The starting design was a 112-residue nanobody modelled against a HEAT repeat domain-containing protein from Zooshikella, possibly a single domain of it.

Target sequence: MLLADSLAESDWNKLKKIWTIKNISWQRRFADVLSAVDSPSACTVLIDMLYSDNDEVLEEVVDSLHSILQSNIHKFSLTNSQRDKLSSFLKRCGRLYKPKVELLLSSSN

Starting nanobody: EVQLVESGGGLVQAGGSLRLSCVASGITISNDLMAWYRQPPGNERDWVATISGGGTYYADSVKGRFTVSRDNAKNTLYLQMNSLEPEDTATYYCWDIQYDIWGQGTLVTVSS

Modelled complex:
């Protein structure tokens, strides 16, 4: 029985497992696609990408999560670890990203 | 070898229609997360549409005019483009996201 693996959920599960080994350009494009898809599954993968060590990827992820939050279609919550990643990024991110990071932290409790 | 090949581009007058094809070989694309991007002359590659196993998604600039679909029997991704405008002029690319494979592109020119 392969129903779950052959459905949209199967696509997301594969991508959740492999995004960390993809190059930076791919990860940035992927974050952009995830915000455009704007589904609960896509949002879950995007939140997982907060663990990226690359600030250019984090900028894209923050932009994408901010866009999802502003659409007000989905609520999402962040773990303490994920909030710590955002708080750390807040200290070093550019001026344009600071308000977005602050909103994500205040909205995700 | 894994390959995506776009076709169906050409010169068309504003208001016209074109159907782009992206034929895959070496992989089966039936449930893959795939996208169409376009690169207008002298500009960056812009997202156009995405298809997943469960849905389709569109940039605001093409919503209602473009439709992405796939034919599993032909292992082919399509982009139906209606009500074309000069600003749709670009090279169009298909992208299989999981495999990180792009086609070579097909040029669409929309004249006024």
């Amino acid at each position: 029985m392969l129903l779950a693996d052959s459905l949209a959920e199967s696509d997301w599960n594969k991508l959740k497992k492999i995004w960390t080994i993809k190059n930076i350009s791919w990860q940035r494009r992927f974050a952009d696609v995830l915000s455009a898809v704007d589904s609960p599954s896509a949002c879950t993968v995007l939140i997982d990408m907060l663990y990226s060590d690359n600030d250019e990827v984090l900028e894209e992820v923050v932009d994408s999560l901010h866009s999802i939050l502003q659409s007000n279609i989905h609520k999402f919550s962040l773990t303490n670890s994920q909030r710590d990643k955002l708080s750390s990024f807040l200290k070093r991110c550019g001026r344009l990203y600071k308000p977005k990071v602050e909103l994500l932290l205040s909205s995700s409790n | 070898e894994v390959q995506l090949v776009e076709s169906g581009g050409g010169l068309v007058q504003a208001g016209g229609s074109l159907r782009l094809s992206c034929v895959a070989s070496g992989i089966t694309i039936s449930n893959d997360l795939m996208a169409w991007y376009r690169q207008p002359p002298g500009n960056e590659r812009d997202w156009v549409a995405t298809i997943s196993g469960g849905g389709t998604y569109y940039a605001d600039s093409v919503k209602g005019r473009f439709t992405v679909s796939r034919d599993n029997a032909k292992n082919t991704l399509y982009l139906q483009m209606n009500s074309l405008e000069p600003e749709d002029t670009a090279t169009y690319y298909c992208w299989d996201i999981q495999y990180d494979i792009w086609g070579q592109g097909t040029l669409v020119t929309v004249s006024s």

Numbering runs sequentially along each chain rather than by an antibody scheme. The binder's CDR3 lay against the target's helices, with Trp95, Ile97 and Asp100 gathered around target Trp26, and Gln98 hydrogen-bonded to the backbone of target Lys22. Leu33 of CDR1 met target Trp12 and Leu15, while Tyr57 of CDR2 touched target Val37. From the framework, Trp47 and Trp102 rested on target Ala36 and Arg29, respectively.

None of these binders was made or assayed; structures and binding effects alike are predictions. Each round mutated the best binder so far, called the baseline.

## Round 1: Asp100Tyr

The binder's Asp100 lay against target Trp26. The Asp100Tyr variant was predicted to lose much of its affinity. It had no reliable binding pose, so any reason is tentative: the ring may have been too bulky, or the lost charge may have mattered.

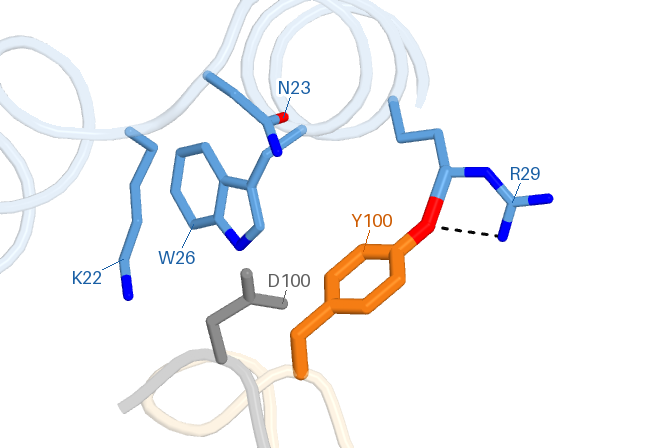
Asp100Tyr near target Lys22, Trp26 and Arg29, with the old side chain gray, the new one orange and target residues blue. Throughout, dashed lines are the polar contacts of just the one model drawn; the description keeps to bonds found in a majority of the models.

## Round 2: Asp32Leu + Ile97Ser

The binder's Asp32 grazed target Asp11, while Ile97 contacted target Trp26, Phe30 and Val33. With both replaced, the modelled grip loosened greatly, and no dependable pose emerged. Serine plausibly suited that hydrophobic patch poorly, though neither mutation was tried alone.

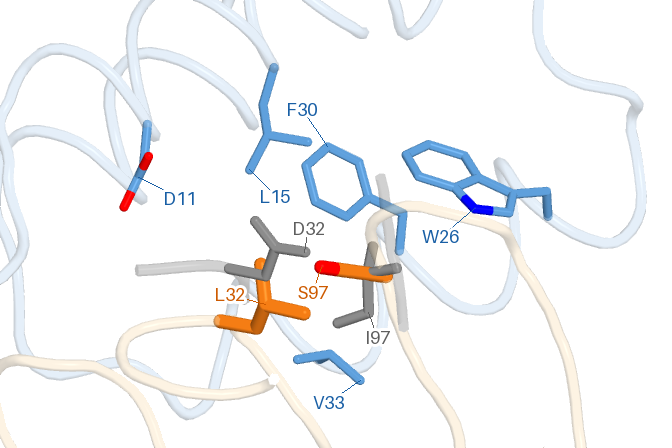
Asp32Leu + Ile97Ser with target Asp11, Trp26, Phe30 and Val33.

## Round 3: Ser52Ala + Gly55Arg

In CDR2, Ser52 brushed target Ala8, and Gly55 had no lasting contact. When both mutations were applied, predicted binding strengthened, and the pair entered the baseline.

Ala52 settled on target Leu7, a natural partner for a methyl group. Arg55 lay along target Asp5 and Ser6, hydrogen-bonding to the former's backbone, while binder Leu33 left target Trp12. Either mutation could have supplied the gain.

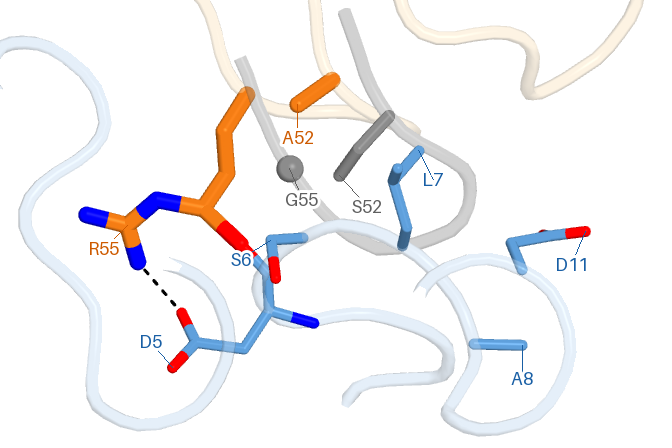
Ser52Ala + Gly55Arg beside target Asp5, Ser6, Leu7 and Ala8.

## Round 4: Ala52Phe

The binder's Ala52 rested on target Leu7. The Ala52Phe variant was expected to bind far more weakly. Its ring reached target Trp12 and Leu15 as well as Leu7, so added contact was no guarantee of improvement; the bulk may have strained the surrounding fit.

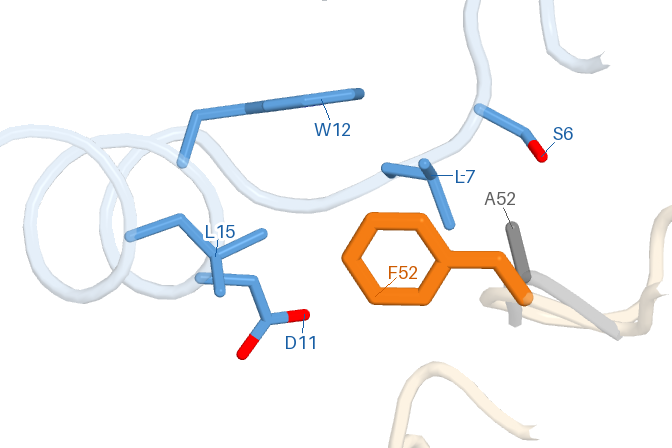
Ala52Phe among target Leu7, Trp12 and Leu15.

## Round 5: Gly53His + Ile97Val

The binder's Gly53 skimmed target Ser6 and Leu7; Ile97 sat on target Trp26, Phe30 and Val33. This pair of mutations loosened the computed grip. His53 found no new partner, and Val97 gave up target Val33 but kept the backbone hydrogen bond to Trp26. The round could not show which was responsible.

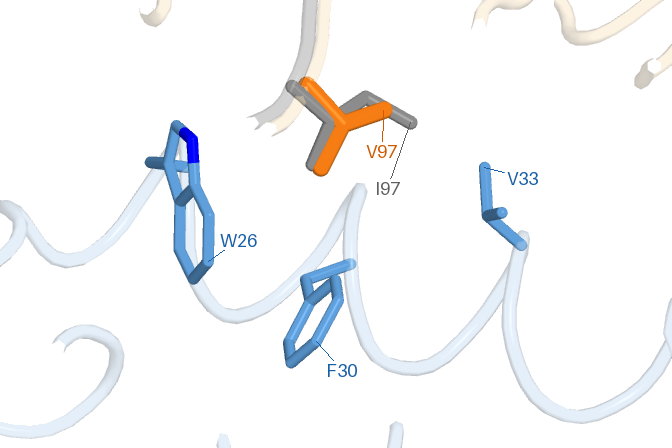
Ile97Val against target Trp26, Phe30 and Val33.

## Round 6: Ala52Ser + Trp95Leu

The binder's Ala52 touched target Leu7, and Trp95 lay against target Trp26 and Arg29. When both were mutated, predicted binding weakened sharply, leaving no credible pose. Leucine probably could not replace a broad ring between aromatic and arginine side chains, but Ser52 may also have contributed.

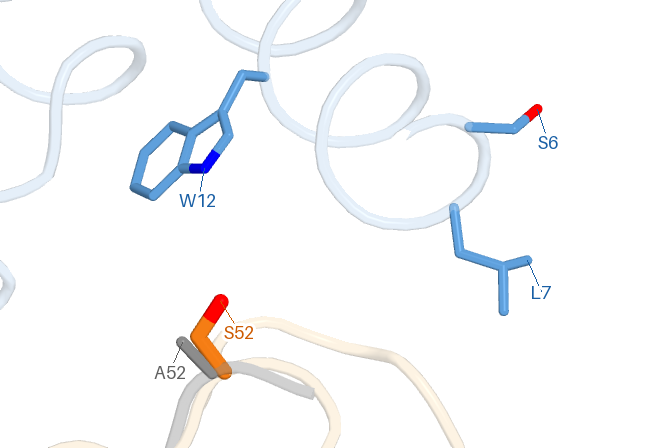
Ala52Ser near target Ser6, Leu7 and Trp12.

## Round 7: Ala52Ser + Gln98Gly

In the baseline, Ala52 met target Leu7 and Gln98 now leaned on target Leu15. The double variant was predicted to lose affinity. Ser52 shifted to target Val37, and Gly98 only grazed target Leu15, Ile18 and Lys22. Both sites gave up their earlier packing, so either might explain the loss.

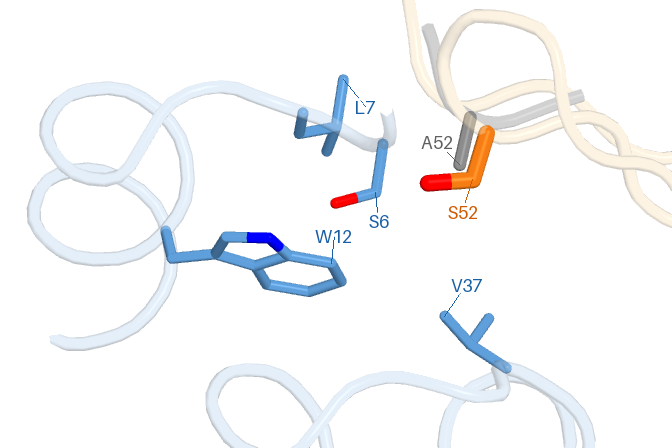
Ala52Ser with target Leu7, Trp12 and Val37.

## Round 8: Trp95Asp

The binder's Trp95, nestled against target Trp26 and Arg29, became aspartate. The modelled grip was thereby greatly loosened, with no trustworthy pose. Although aspartate can pair with arginine, this site appeared to need the ring's surface, consistent with round 6.

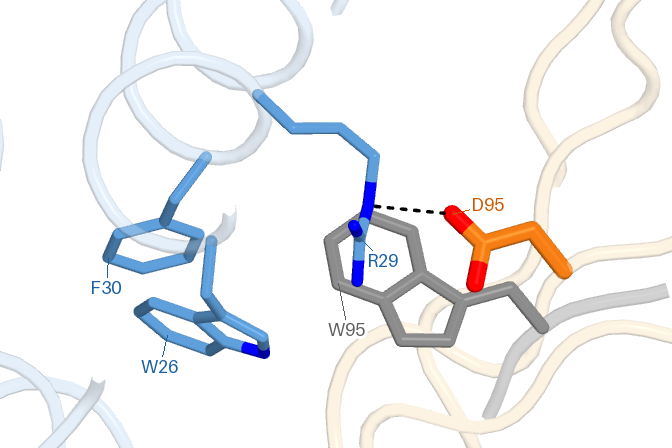
Trp95Asp beside target Trp26, Arg29 and Phe30.

## Round 9: Leu33Tyr

The binder's Leu33 now contacted target Val33. When tyrosine replaced it, binding was expected to weaken severely. No convincing pose was found, perhaps because a rigid, polar-tipped ring fitted this hydrophobic spot less well than leucine.

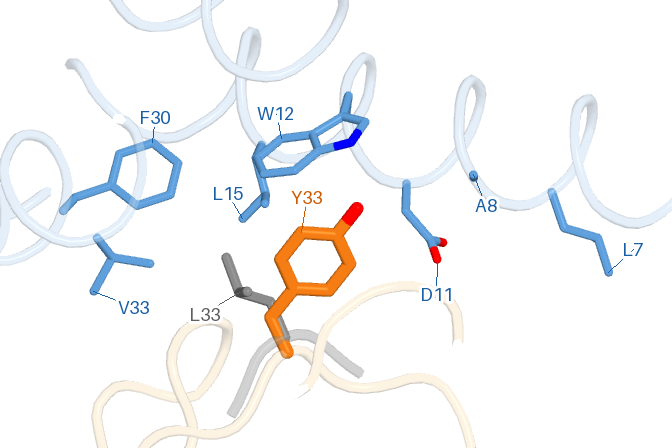
Leu33Tyr among target Leu7, Trp12, Leu15 and Val33.

## Round 10: Ala52Tyr

The binder's Ala52 still sat on target Leu7. The Ala52Tyr variant suffered a large predicted loss of affinity and had no reliable pose. Together with phenylalanine in round 4, this suggested too little room for an aromatic ring.

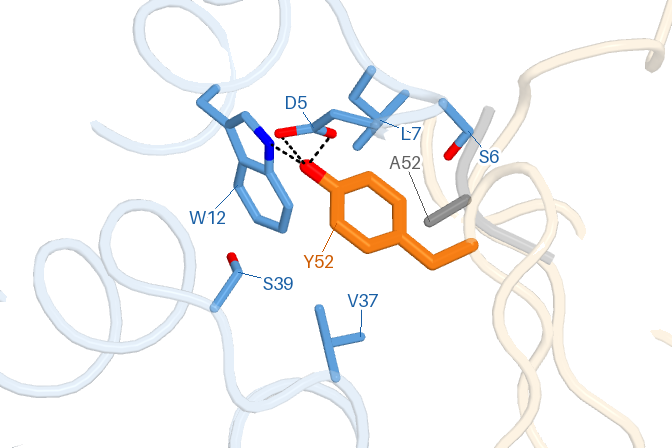
Ala52Tyr near target Leu7, Trp12 and Val37.

## Round 11: Ile97Val

The binder's Ile97, in contact with target Trp26, Phe30 and Val33, was shortened to valine, this time alone. The computed grip tightened, and Val97 joined the baseline.

Valine let go of target Val33 but retained Trp26, Phe30 and the backbone hydrogen bond. Binder Gln98 left target Leu15 and regained its bond to the Lys22 backbone, so the smaller side chain may have let CDR3 settle better. In hindsight, His53 was the likely liability in round 5.

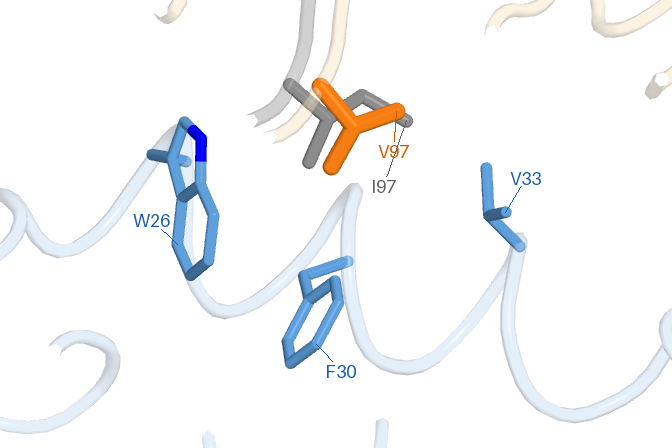
Ile97Val with target Trp26, Phe30 and Val33.

## Round 12: Asp100Phe

The binder's Asp100 remained against target Trp26. With phenylalanine there, predicted binding weakened drastically and no dependable pose appeared. Tyrosine's hydroxyl was therefore unlikely to have been the problem in round 1; bulk or lost charge could explain both results.

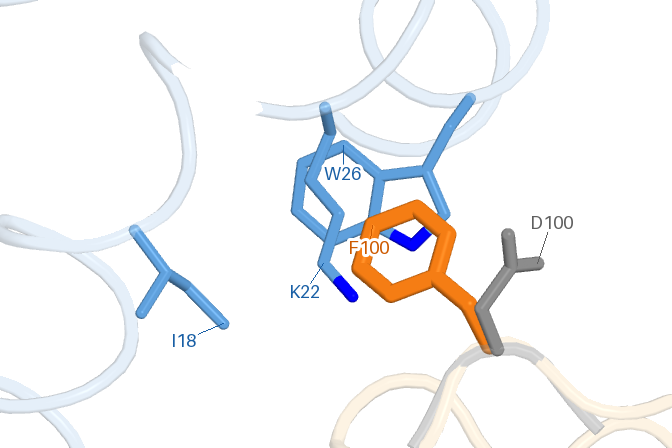
Asp100Phe laid onto the earlier design's pose, near target Ile18, Lys22 and Trp26.

## Round 13: Leu33Tyr

The binder's Leu33, still on target Val33, was mutated in the updated baseline. The Leu33Tyr variant was predicted to lose a great deal of affinity. This time it had a pose, with the ring touching target Leu7, Trp12, Val33 and Val37 and hydrogen-bonding to the Val33 backbone. These contacts did not explain the loss, though crowding remained possible.

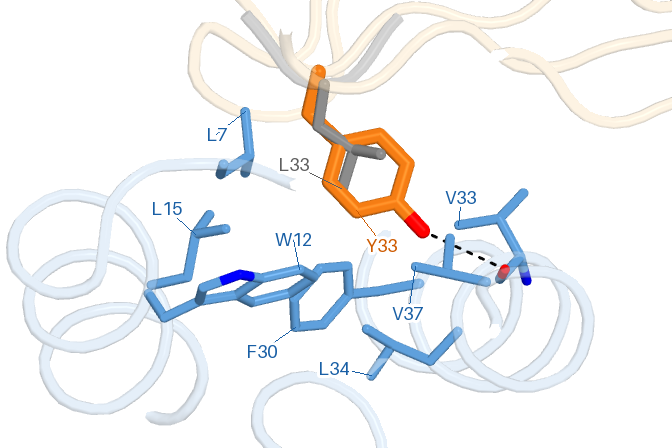
Leu33Tyr among target Leu7, Trp12, Val33 and Val37.

## Round 14: Arg55Ser

The binder's Arg55, stretched along target Ala4, Asp5 and Ser6, became serine. The modelled grip stayed about as it was, and the baseline kept arginine. Ser55 merely brushed target Ser6, implying that arginine's contacts mattered little and that Ala52 may have supplied most of the gain in round 3.

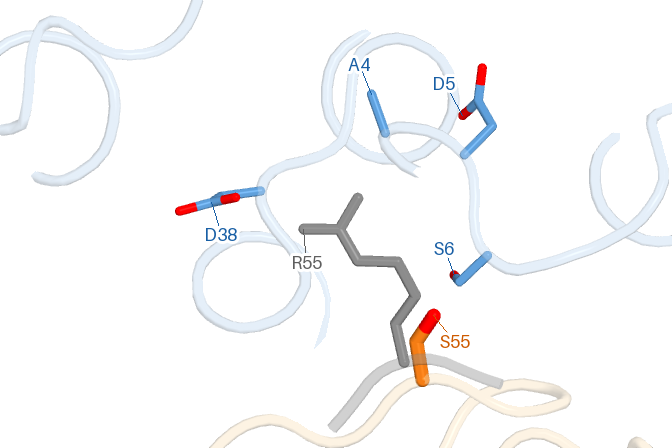
Arg55Ser beside target Ala4, Asp5 and Ser6.

## Round 15: Gly53Arg

The binder's Gly53 lightly touched target Asp5, Ser6 and Leu7. When arginine was introduced, computed binding weakened greatly. Arg53 only skimmed target Ser6, Leu7 and Ala8, while binder Gln98 traded its bond to target Lys22 for contact with Leu15. As with histidine, a side chain here may have disturbed a turn that relied on glycine's flexibility.

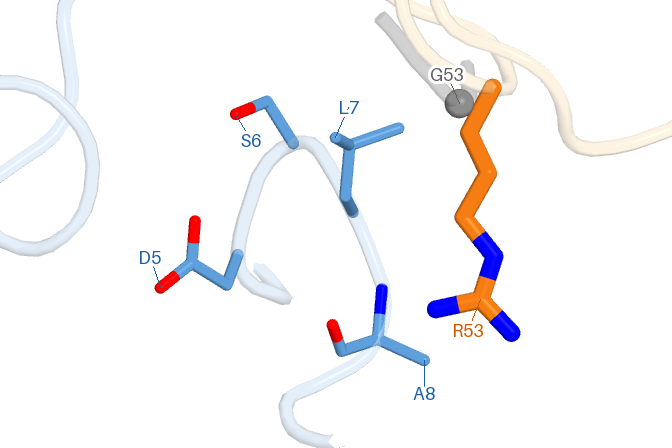
Gly53Arg by target Asp5, Ser6, Leu7 and Ala8.

## Round 16: Thr50Ile + Gln98Glu

The binder's Thr50 grazed target Val33 and Val37, and Gln98 bonded to the backbone of target Lys22. The double variant was predicted to gain affinity and became the baseline.

Ile50 pressed against target Val33. Glu98 kept the backbone bond, contacted target Lys14 and Ile18, and formed a salt bridge with Lys14. Hydrophobic fit and charge pairing could both have helped, apparently outweighing the new proximity of two like charges, binder Asp46 and target Asp32. Neither mutation was isolated.

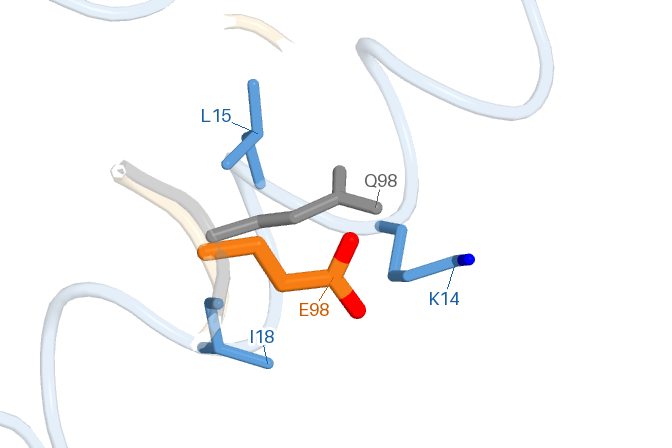
Gln98Glu with target Lys14, Leu15 and Ile18.

## Round 17: Asp100Tyr

The binder's Asp100, still beside target Trp26, was again changed to tyrosine. The predicted grip loosened greatly, without a credible pose. Gains elsewhere had seemingly not made this position tolerant of a ring.

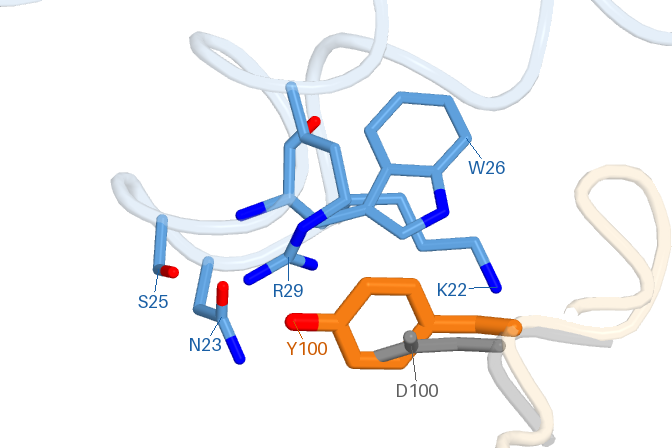
Asp100Tyr laid onto the earlier design's pose, near target Lys22, Trp26 and Arg29.

## What the target wants

The best design came from round 16 and carried Thr50Ile + Ser52Ala + Gly55Arg + Ile97Val + Gln98Glu. It had a confidently modelled interface and was predicted to bind far better than the start.

Final sequence: EVQLVESGGGLVQAGGSLRLSCVASGITISNDLMAWYRQPPGNERDWVAIIAGGRTYYADSVKGRFTVSRDNAKNTLYLQMNSLEPEDTATYYCWDVEYDIWGQGTLVTVSS

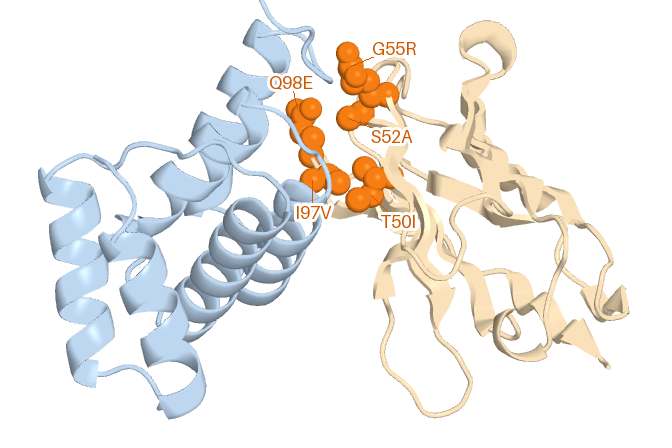
The whole final complex, with the target pale blue, the binder pale orange and side chains that differ from the start as orange spheres.

The predictions favored a CDR3 fitted around target Trp26: a broad tryptophan at binder position 95, also meeting target Arg29; a compact hydrophobic valine at 97; and aspartate at 100. Glutamate at 98 facing target Lys14 and isoleucine at 50 on target Val33 were favored as a pair.

Elsewhere, they favored leucine at binder position 33, a small alanine at 52 against target Leu7, and glycine at 53, while 55 accepted arginine or serine. The binder's Tyr37, Trp47, Tyr57 and Trp102 supplied aromatic packing on target Arg29, Ala36 and Val37, but were never varied.

The predictions argued against aromatic rings at binder positions 33, 52 and 100, large side chains at 53, and the removal of Trp95. Close fit appeared to matter more than extra contact.